The nanobody covers a largely hydrophobic patch on a nucleotidyltransferase family protein from Brachybacterium, made up of one face of a helix, a neighboring strand and the loops around them. The structures are models, so every effect on binding described here is a prediction and not a measurement.

The target sequence is: MDAEVVTHQPTVTLQDVRAAAPRIRSVVKKHRGTGRVLVFGSVARGTTSRASDVDLLVEFESAASYFDLIAAQLELSDELGVPVDVMSLGARGRAADHARAQAVALT

The starting nanobody, numbered sequentially along its chain rather than by an antibody scheme, is: EVQLVESGGGLVQAGGSLRLFCAASGFTISDAAIAWLRQAPGKRREWVALIESDGTTQYADSVKDRFTISRDNAKNTVSLQMNSLKPEDTAIYFCARLEDWYISLWGQGTQVTVSS

Computed backbone of the complex, before any changes:
């Protein structure tokens, strides 16, 4: 085997995330999500210049708490093998407005 | 600049106690919810405790009755009192800020090592 070049971790694409959609929805529903998920951030834009987190907007049920958000984020990171950031689809503020404006449907 | 800085980690014998601190800079800590999470080598990160802006607390089952999260508004810190420590509590402990249904800030982490 030739000298192994230190490779970048595989870049996660929008297609990869969409292929995982049934698993993503299953985890989200386990943690009081409705199943509605959008993708935003560098994955949604198709940016591949560096290893990127997967950024998801998740719609949560009204009974959900911050515990559900944390649990979903941690389990999704484990499922996808990459860092996942979760934001509620109903979140308020500039960051949430920006995320929704660039978001694309999971499927 | 907005940041969280953890401190108070170290080496402690099983059965012992340790107190961790999460210091906020650039924002008022009582305006946000603060969580403690931990990650042992080779394991996934897990949540430990949460204190909401209104003072409501929650704990993971594995630490309930042994750990206490509290907030000191005057010092702009959240702390985690850890009693009856076990080797499985060995991990890097992180604090994180939640606001508006989003984890908006992470600390760097502090190492806790519990020897048997």
């Amino acid at each position: 085997m030739d000298a192994e070049v230190v490779t970048h971790q595989p870049t996660v694409t929008l297609q990869d995330v969409r292929a995982a959609a049934p698993r993503i929805r299953s985890v989200v529903k386990k943690h009081r999500g409705t199943g509605r998920v959008l993708v935003f951030g560098s994955v949604a834009r198709g940016t591949t210049s560096r290893a990127s987190d997967v950024d998801l907007l998740v719609e949560f049920e009204s009974a959900a708490s911050y515990f559900d958000l944390i649990a979903a984020q941690l389990e999704l990171s484990d499922e996808l093998g990459v860092p996942v950031d979760v934001m509620s689809l109903g979140a308020r503020g500039r960051a949430a407005d920006h995320a929704r404006a660039q978001a694309v449907a999971l499927t | 600049e907005v940041q969280l800085v953890e401190s108070g980690g170290g080496l402690v014998q099983a059965g012992g106690s340790l107190r961790l601190f999460c210091a906020a800079s650039g924002f008022t800590i009582s305006d946000a919810a603060i969580a403690w999470l931990r990650q042992a080598p080779g394991k996934r990160r897990e949540w430990v405790a949460l204190i909401e802006s209104d003072g409501t607390t929650q704990y993971a089952d594995s630490v309930k009755d042994r750990f206490t999260i509290s907030r000191d508004n005057a010092k702009n810190t959240v702390s985690l009192q850890m009693n009856s420590l076990k080797p499985e509590d060995t991990a890097i402990y992180f604090c994180a800020r939640l606001e508006d249904w989003y984890i908006s800030l992470w600390g760097q982490g502090t190492q806790v090592t519990v020897s048997s």

The target's helix presents Tyr66, Phe67, Ile70, Leu74 and Asp78. The binder surrounds Tyr66 with Ala33 from CDR1, Leu50 from CDR2 and Leu98 from CDR3. Its framework also takes part, with Trp47 against the target's Phe67 and Ile70, Leu37 against Leu74, and Arg44 in a salt bridge with Asp78. In CDR3, Trp101 lies among the target's Phe60, Ala64, Ser65, Tyr66, Leu69 and Ser88, making backbone hydrogen bonds with Tyr66 and Ser88, while Tyr102 rests on the strand at Met87. All substitutions are in the binder.

The first design changes Leu98 to Asn and Tyr102 to Phe, and scores far below the start. The leucine packs on the target's Tyr66 and Ile70 and the tyrosine on Met87, but the variant has no reliable placement. A polar amide in that hydrophobic spot is a plausible cause, although the two substitutions cannot be separated.

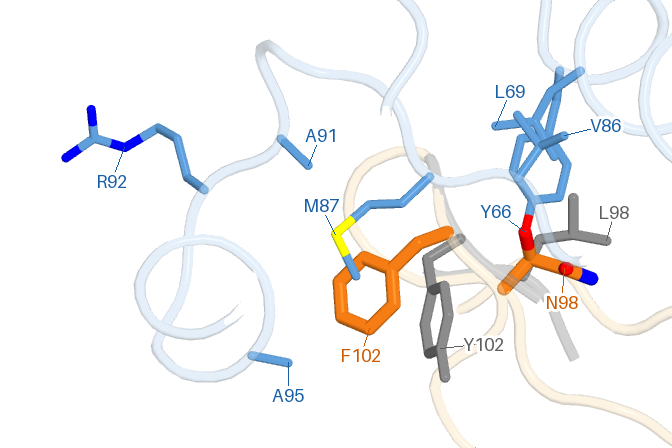
Leu98 to Asn and Tyr102 to Phe near the target's Tyr66, Leu69 and Met87, with old side chains in gray, new ones in orange and target residues in blue. Here and below, any dashes link polar atoms that lie close in one sampled model; the text counts only contacts that most of the models share.

Changing Ala33 to Met and each of Trp101, Tyr102 and Ile103 to Leu is expected to give a much weaker binder than the start. The model cannot settle on a complex. Methionine may crowd the target's Tyr66, and leucine offers far less surface than the tryptophan, so simply staying hydrophobic seems insufficient.

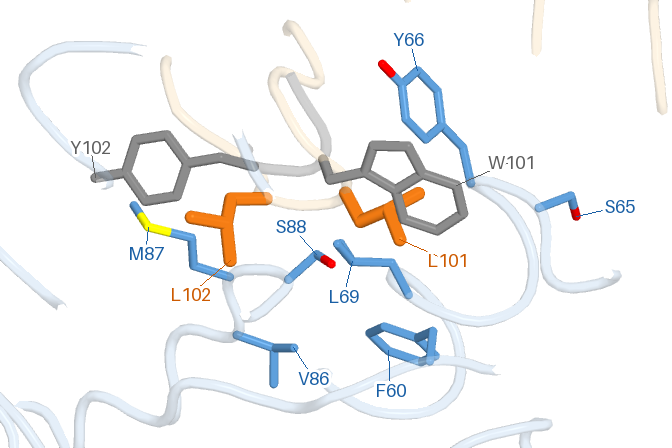
Trp101 to Leu and Tyr102 to Leu, laid onto the earlier pose beside the target's Phe60, Tyr66, Leu69 and Met87.

The next design combines Leu50 to Ile, Trp101 to Phe, Tyr102 to Leu and Ile103 to Phe. It scores far below the start, with no convincing binding mode. Position 101 stays aromatic but shrinks, the packing on the target's Tyr66 and Met87 is reshaped, and a ring arrives where Ile103 only grazes the helix. Any of these could be responsible.

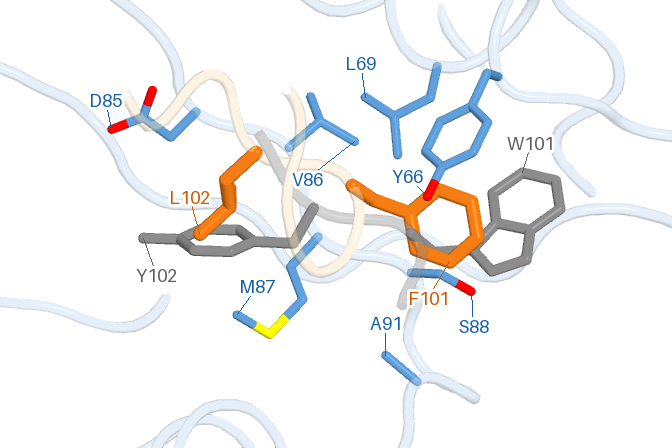
Trp101 to Phe and Tyr102 to Leu beside the target's Tyr66, Leu69, Met87 and Ser88.

With Leu50 to Val, Gln58 to Phe, Trp101 to Met and Tyr102 to Ile, the nanobody is expected to be a much weaker binder. Its position on the target becomes uncertain. Valine has less reach toward the target's Tyr66, and a flexible methionine probably substitutes poorly for a flat indole, though neither is tested alone here.

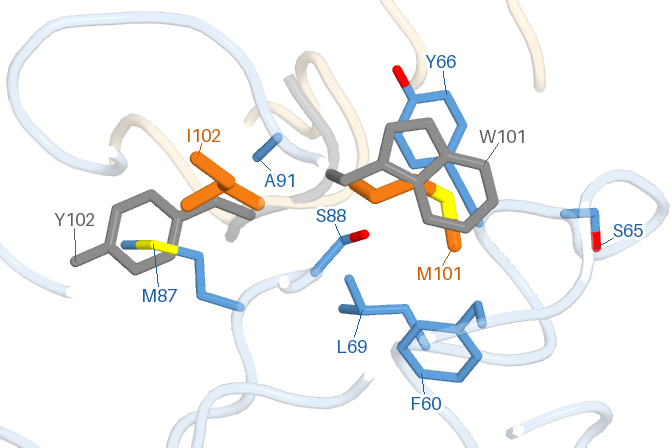
Trp101 to Met and Tyr102 to Ile among the target's Phe60, Tyr66, Leu69 and Met87.

Glu52 to Tyr, in CDR2, scores above the start and becomes the best design so far. The glutamate makes no lasting contact, whereas the tyrosine packs against the target's Tyr66 and hydrogen bonds to its backbone. A ring with a polar tip seems well suited to a site offering both an aromatic face and a main-chain partner. The binder's Arg45 also comes to pack on the target's Leu74.

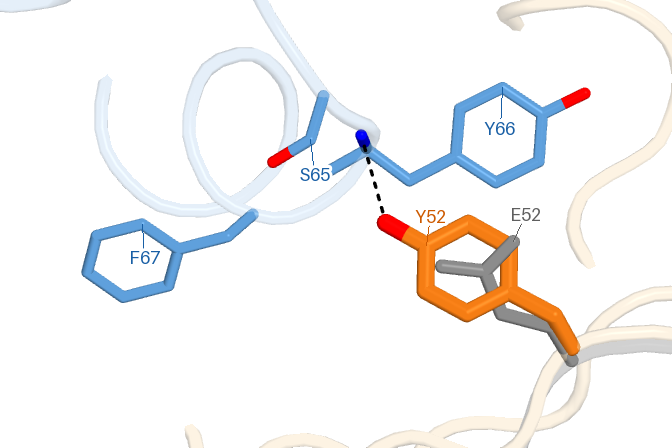
Glu52 to Tyr beside the target's Ser65, Tyr66 and Phe67.

On that background, Leu98 to Ile with Tyr102 to Ser is expected to be a stronger binder, and both are carried forward. Isoleucine still packs on the target's Tyr66 and Ile70, and serine still meets Met87, so the contacts do not explain the gain. They do show that position 102 can manage without a ring.

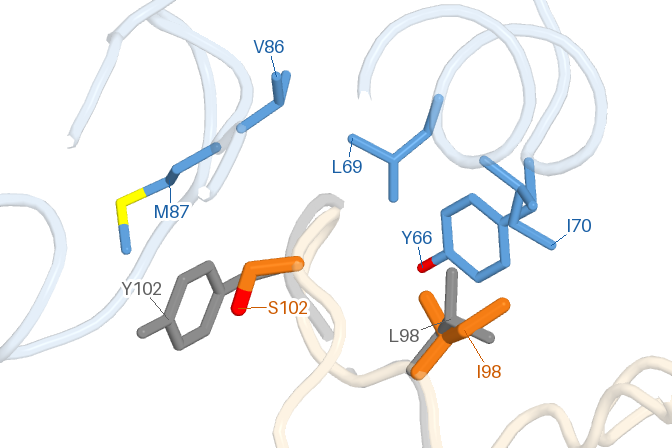
Leu98 to Ile and Tyr102 to Ser near the target's Tyr66, Ile70 and Met87.

Ile98 to Trp scores far below the best design so far. The isoleucine sits against the target's Tyr66 and Ile70, and with tryptophan no dependable complex forms in the model. A space that accepts leucine or isoleucine is probably too tight for an indole.

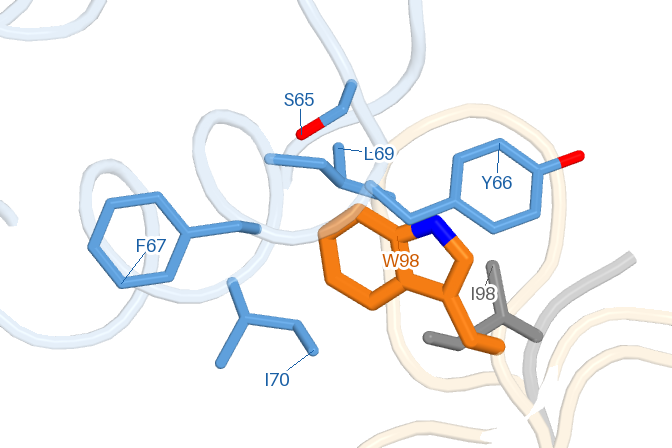
Ile98 to Trp, laid onto the earlier pose beside the target's Tyr66, Leu69 and Ile70.

A design with Tyr52 to Asp is expected to be a weaker binder. The short carboxylate only brushes the target's Tyr66, giving up both the packing and the hydrogen bond. Together with the original glutamate, this suggests that an acid has little to offer here.

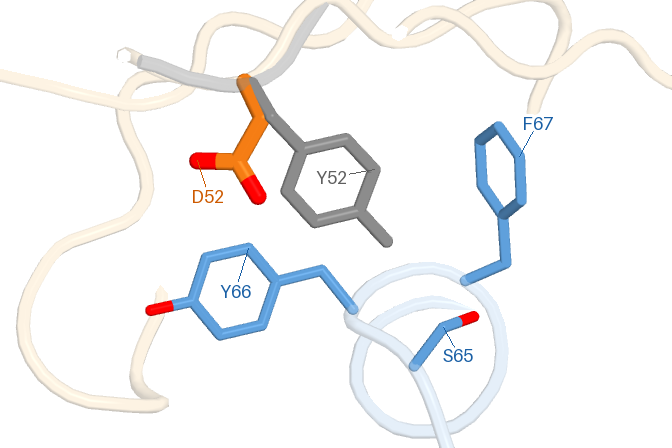
Tyr52 to Asp next to the target's Ser65, Tyr66 and Phe67.

Leu50 to Met, Tyr52 to Leu, Asp100 to Thr and Ser102 to Pro together score far below the best design so far. No trustworthy arrangement emerges. Leucine cannot make the tyrosine's hydrogen bond to the target's Tyr66, and proline may distort the loop beside Met87, but the blame cannot be assigned.

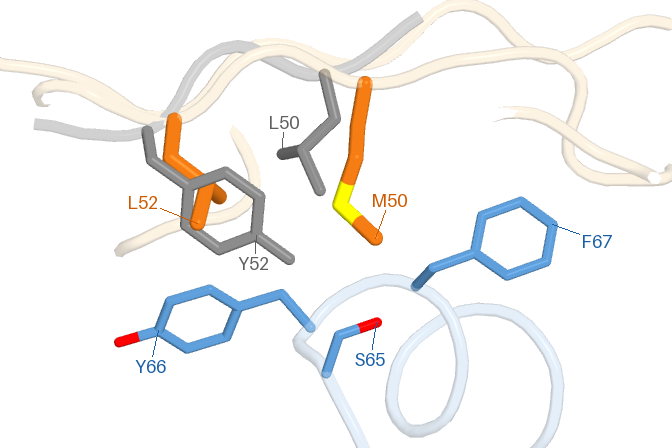
Leu50 to Met and Tyr52 to Leu near the target's Tyr66 and Phe67.

Asp100 to Arg scores about level with the best design so far and is not kept. At this stage the aspartate only skims the target's Tyr66, Ala91 and Arg92, and arginine does the same. That loose contact may be why reversing the charge matters so little.

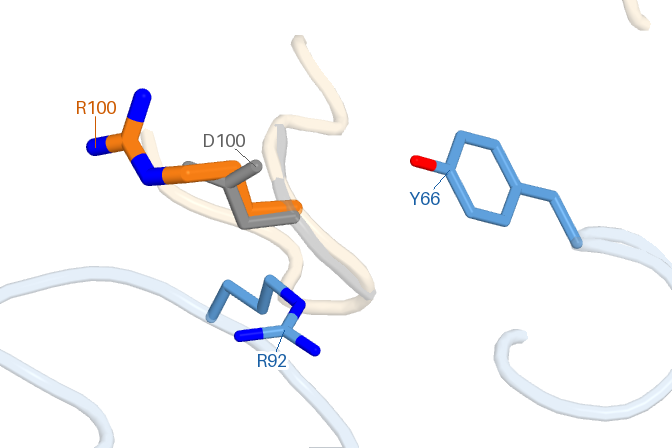
Asp100 to Arg near the target's Tyr66 and Arg92.

With Ser102 to Gly, the nanobody is expected to be a much weaker binder. Serine packs on the target's Met87, while glycine makes only glancing contact with Leu69 and Val86. The effect spreads: the binder's Leu50 loses its packing on Tyr66, Tyr52 its hydrogen bond, and Trp101 its contact with Phe60. New contacts, from Asp100 to the target's Tyr66, Trp101 to Met87 and Ile103 to Ile70, do not compensate. Glycine probably loosens the loop and lets the interface shift.

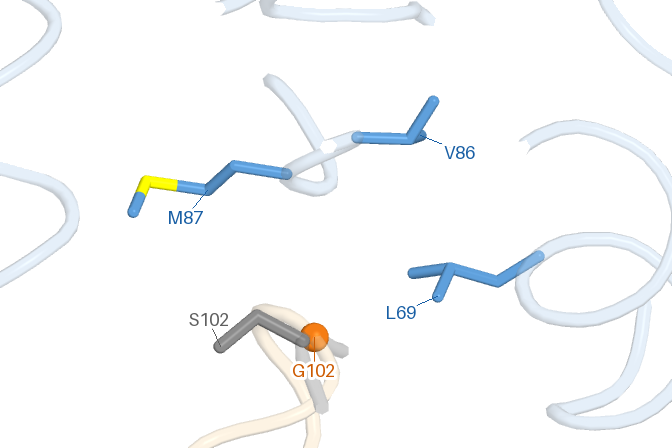
Ser102 to Gly beside the target's Leu69, Val86 and Met87.

The combination of Ala33 to Leu, Ala35 to Asp, Leu50 to Pro and Ser102 to Gly scores far below the best design so far. The binder has no well-defined seat on the target. The glycine is already costly alone, and the others alter two contacts with the target's Tyr66 and put a charge near its Ile70.

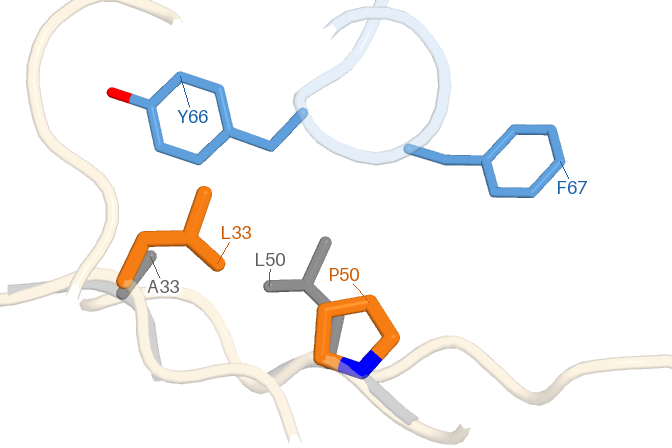
Leu50 to Pro and Ala33 to Leu, laid onto the earlier pose near the target's Tyr66 and Phe67.

Trp101 to Tyr is expected to make a much weaker binder. The tryptophan spans the pocket bounded by the target's Phe60, Tyr66, Leu69 and Ser88, and with tyrosine the docking becomes unreliable. Any residue could in principle supply the backbone hydrogen bonds, so the size and shape of the indole are probably what hold the loop in place.

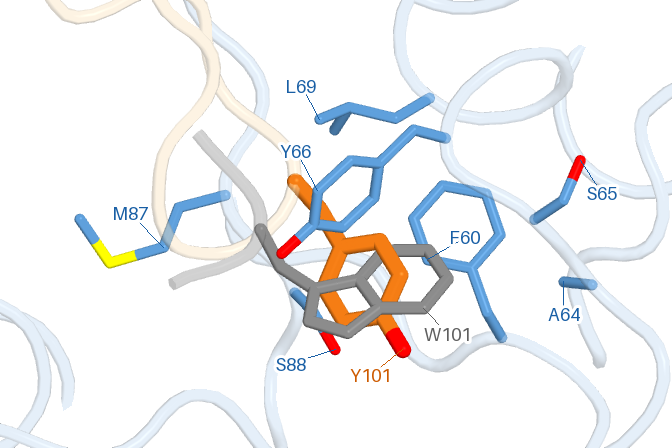
Trp101 to Tyr, laid onto the earlier pose among the target's Phe60, Tyr66, Leu69 and Ser88.

Ala32 to Phe, Gln58 to Glu, Glu99 to Pro and Ser102 to Tyr together score above the best design so far, and all four are carried forward. The restored tyrosine packs on the target's Met87, and the binder's Asp100 gains a hydrogen bond to the backbone of the target's Arg92. Phe32 has no steady contact, Pro99 only grazes Tyr66, and Glu58 gives up a hydrogen bond that the glutamine has by now formed with the target's Ser65. Proline may steady CDR3, but no single substitution can be credited.

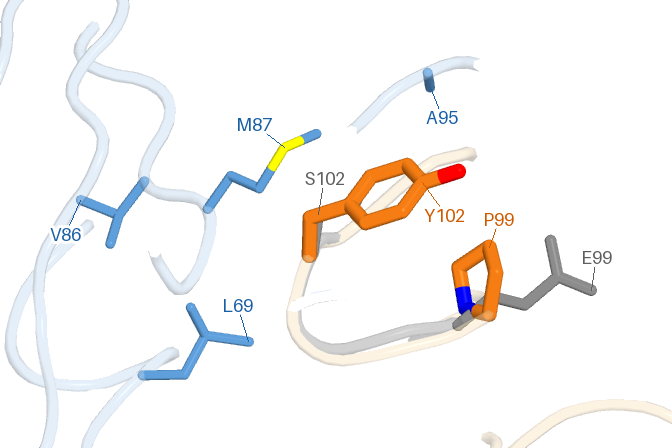
Ser102 to Tyr and Glu99 to Pro, with the target's Leu69, Val86, Met87 and Ala95.

A design carrying Ser30 to Arg, Glu58 to His, Pro99 to Thr and Ser104 to Thr is expected to be a much weaker binder. None of the new side chains holds a contact, and only light touches are lost, from Glu58 to the target's Ser65 and Phe67 and from Pro99 to Tyr66. That hardly explains so large a drop, although a change in loop conformation might.

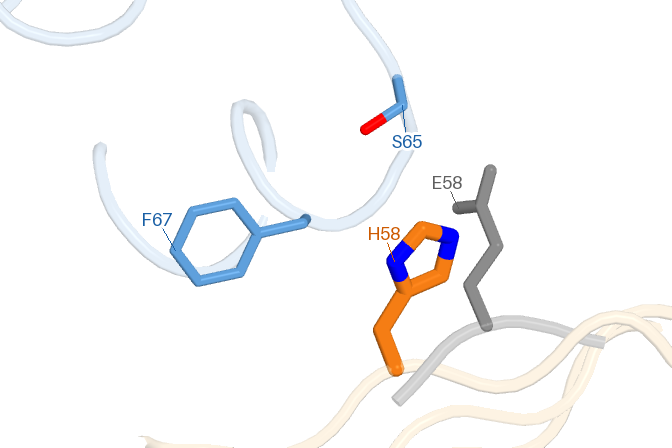
Glu58 to His near the target's Ser65 and Phe67.

Trp101 to Leu, on its own, scores far below the best design so far. The tryptophan's broad contact from the target's Phe60 to Ser88 gives way to a complex that cannot be placed with confidence. Like tyrosine, leucine is probably too small to fill the pocket.

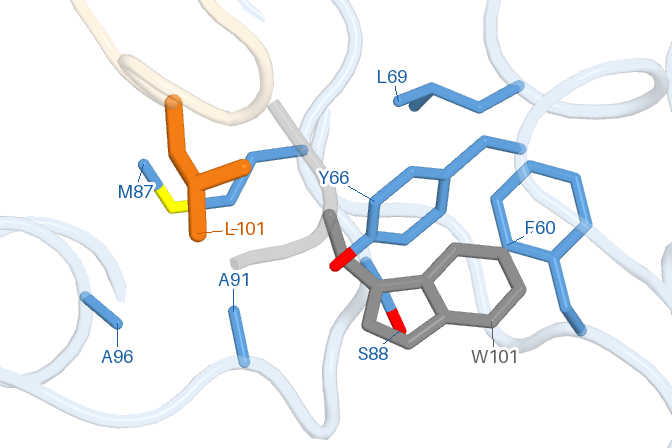
Trp101 to Leu, laid onto the earlier pose among the target's Phe60, Tyr66, Leu69 and Ser88.

Changing Leu50 to Tyr, Ile98 to Leu, Trp101 to Tyr and Tyr102 to Phe is expected to give a much weaker binder. The binding mode is unresolved. All four original residues pack on the target, but tyrosine at 101 has a similar effect by itself, so little can be inferred about the other three.

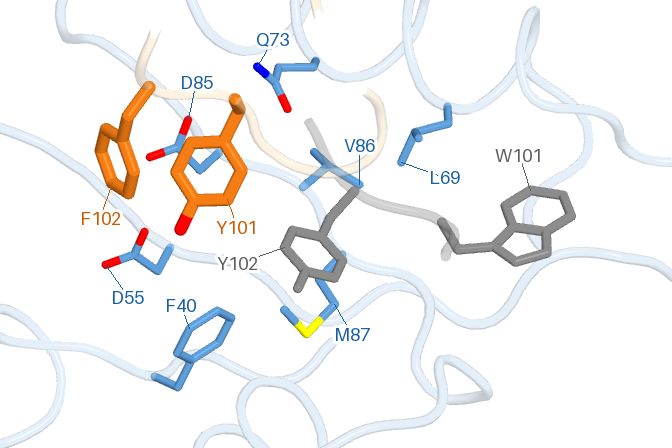
Trp101 to Tyr and Tyr102 to Phe, laid onto the earlier pose near the target's Leu69, Val86 and Met87.

The best design overall differs from the start by Ala32 to Phe, Glu52 to Tyr, Gln58 to Glu, Leu98 to Ile and Glu99 to Pro, with position 102 back to tyrosine. It scores far above the start, and its interface is modeled with confidence. In this model Tyr52 packs on the target's Tyr66 without the earlier hydrogen bond, and Asp100 makes both a hydrogen bond and a salt bridge with the target's Arg92.

Its sequence is: EVQLVESGGGLVQAGGSLRLFCAASGFTISDFAIAWLRQAPGKRREWVALIYSDGTTEYADSVKDRFTISRDNAKNTVSLQMNSLKPEDTAIYFCARIPDWYISLWGQGTQVTVSS

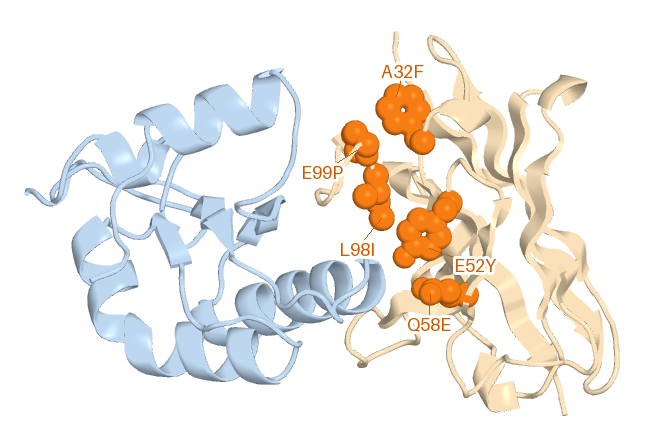
The whole final complex, with the target in pale blue, the binder in pale orange and the side chains that differ from the start as orange spheres.

For this target, the predictions favor a binder that fills the pocket beside Phe60 and Leu69 with Trp101 and encloses the target's Tyr66 with Ala33, Leu50, Tyr52 and a medium-sized aliphatic residue at 98, isoleucine or leucine. Position 102 does well with tyrosine or serine against the target's Met87. The framework's hydrophobic cover of the target's Phe67 and Leu74, and the salt bridge from Arg44 to the target's Asp78, are present in both the starting and final models, though never tested by substitution. Asp100 can pair with the target's Arg92, but its charge matters little where that contact is loose. The predictions argue against a smaller side chain at 101, tryptophan at 98, an acid at 52 and glycine at 102.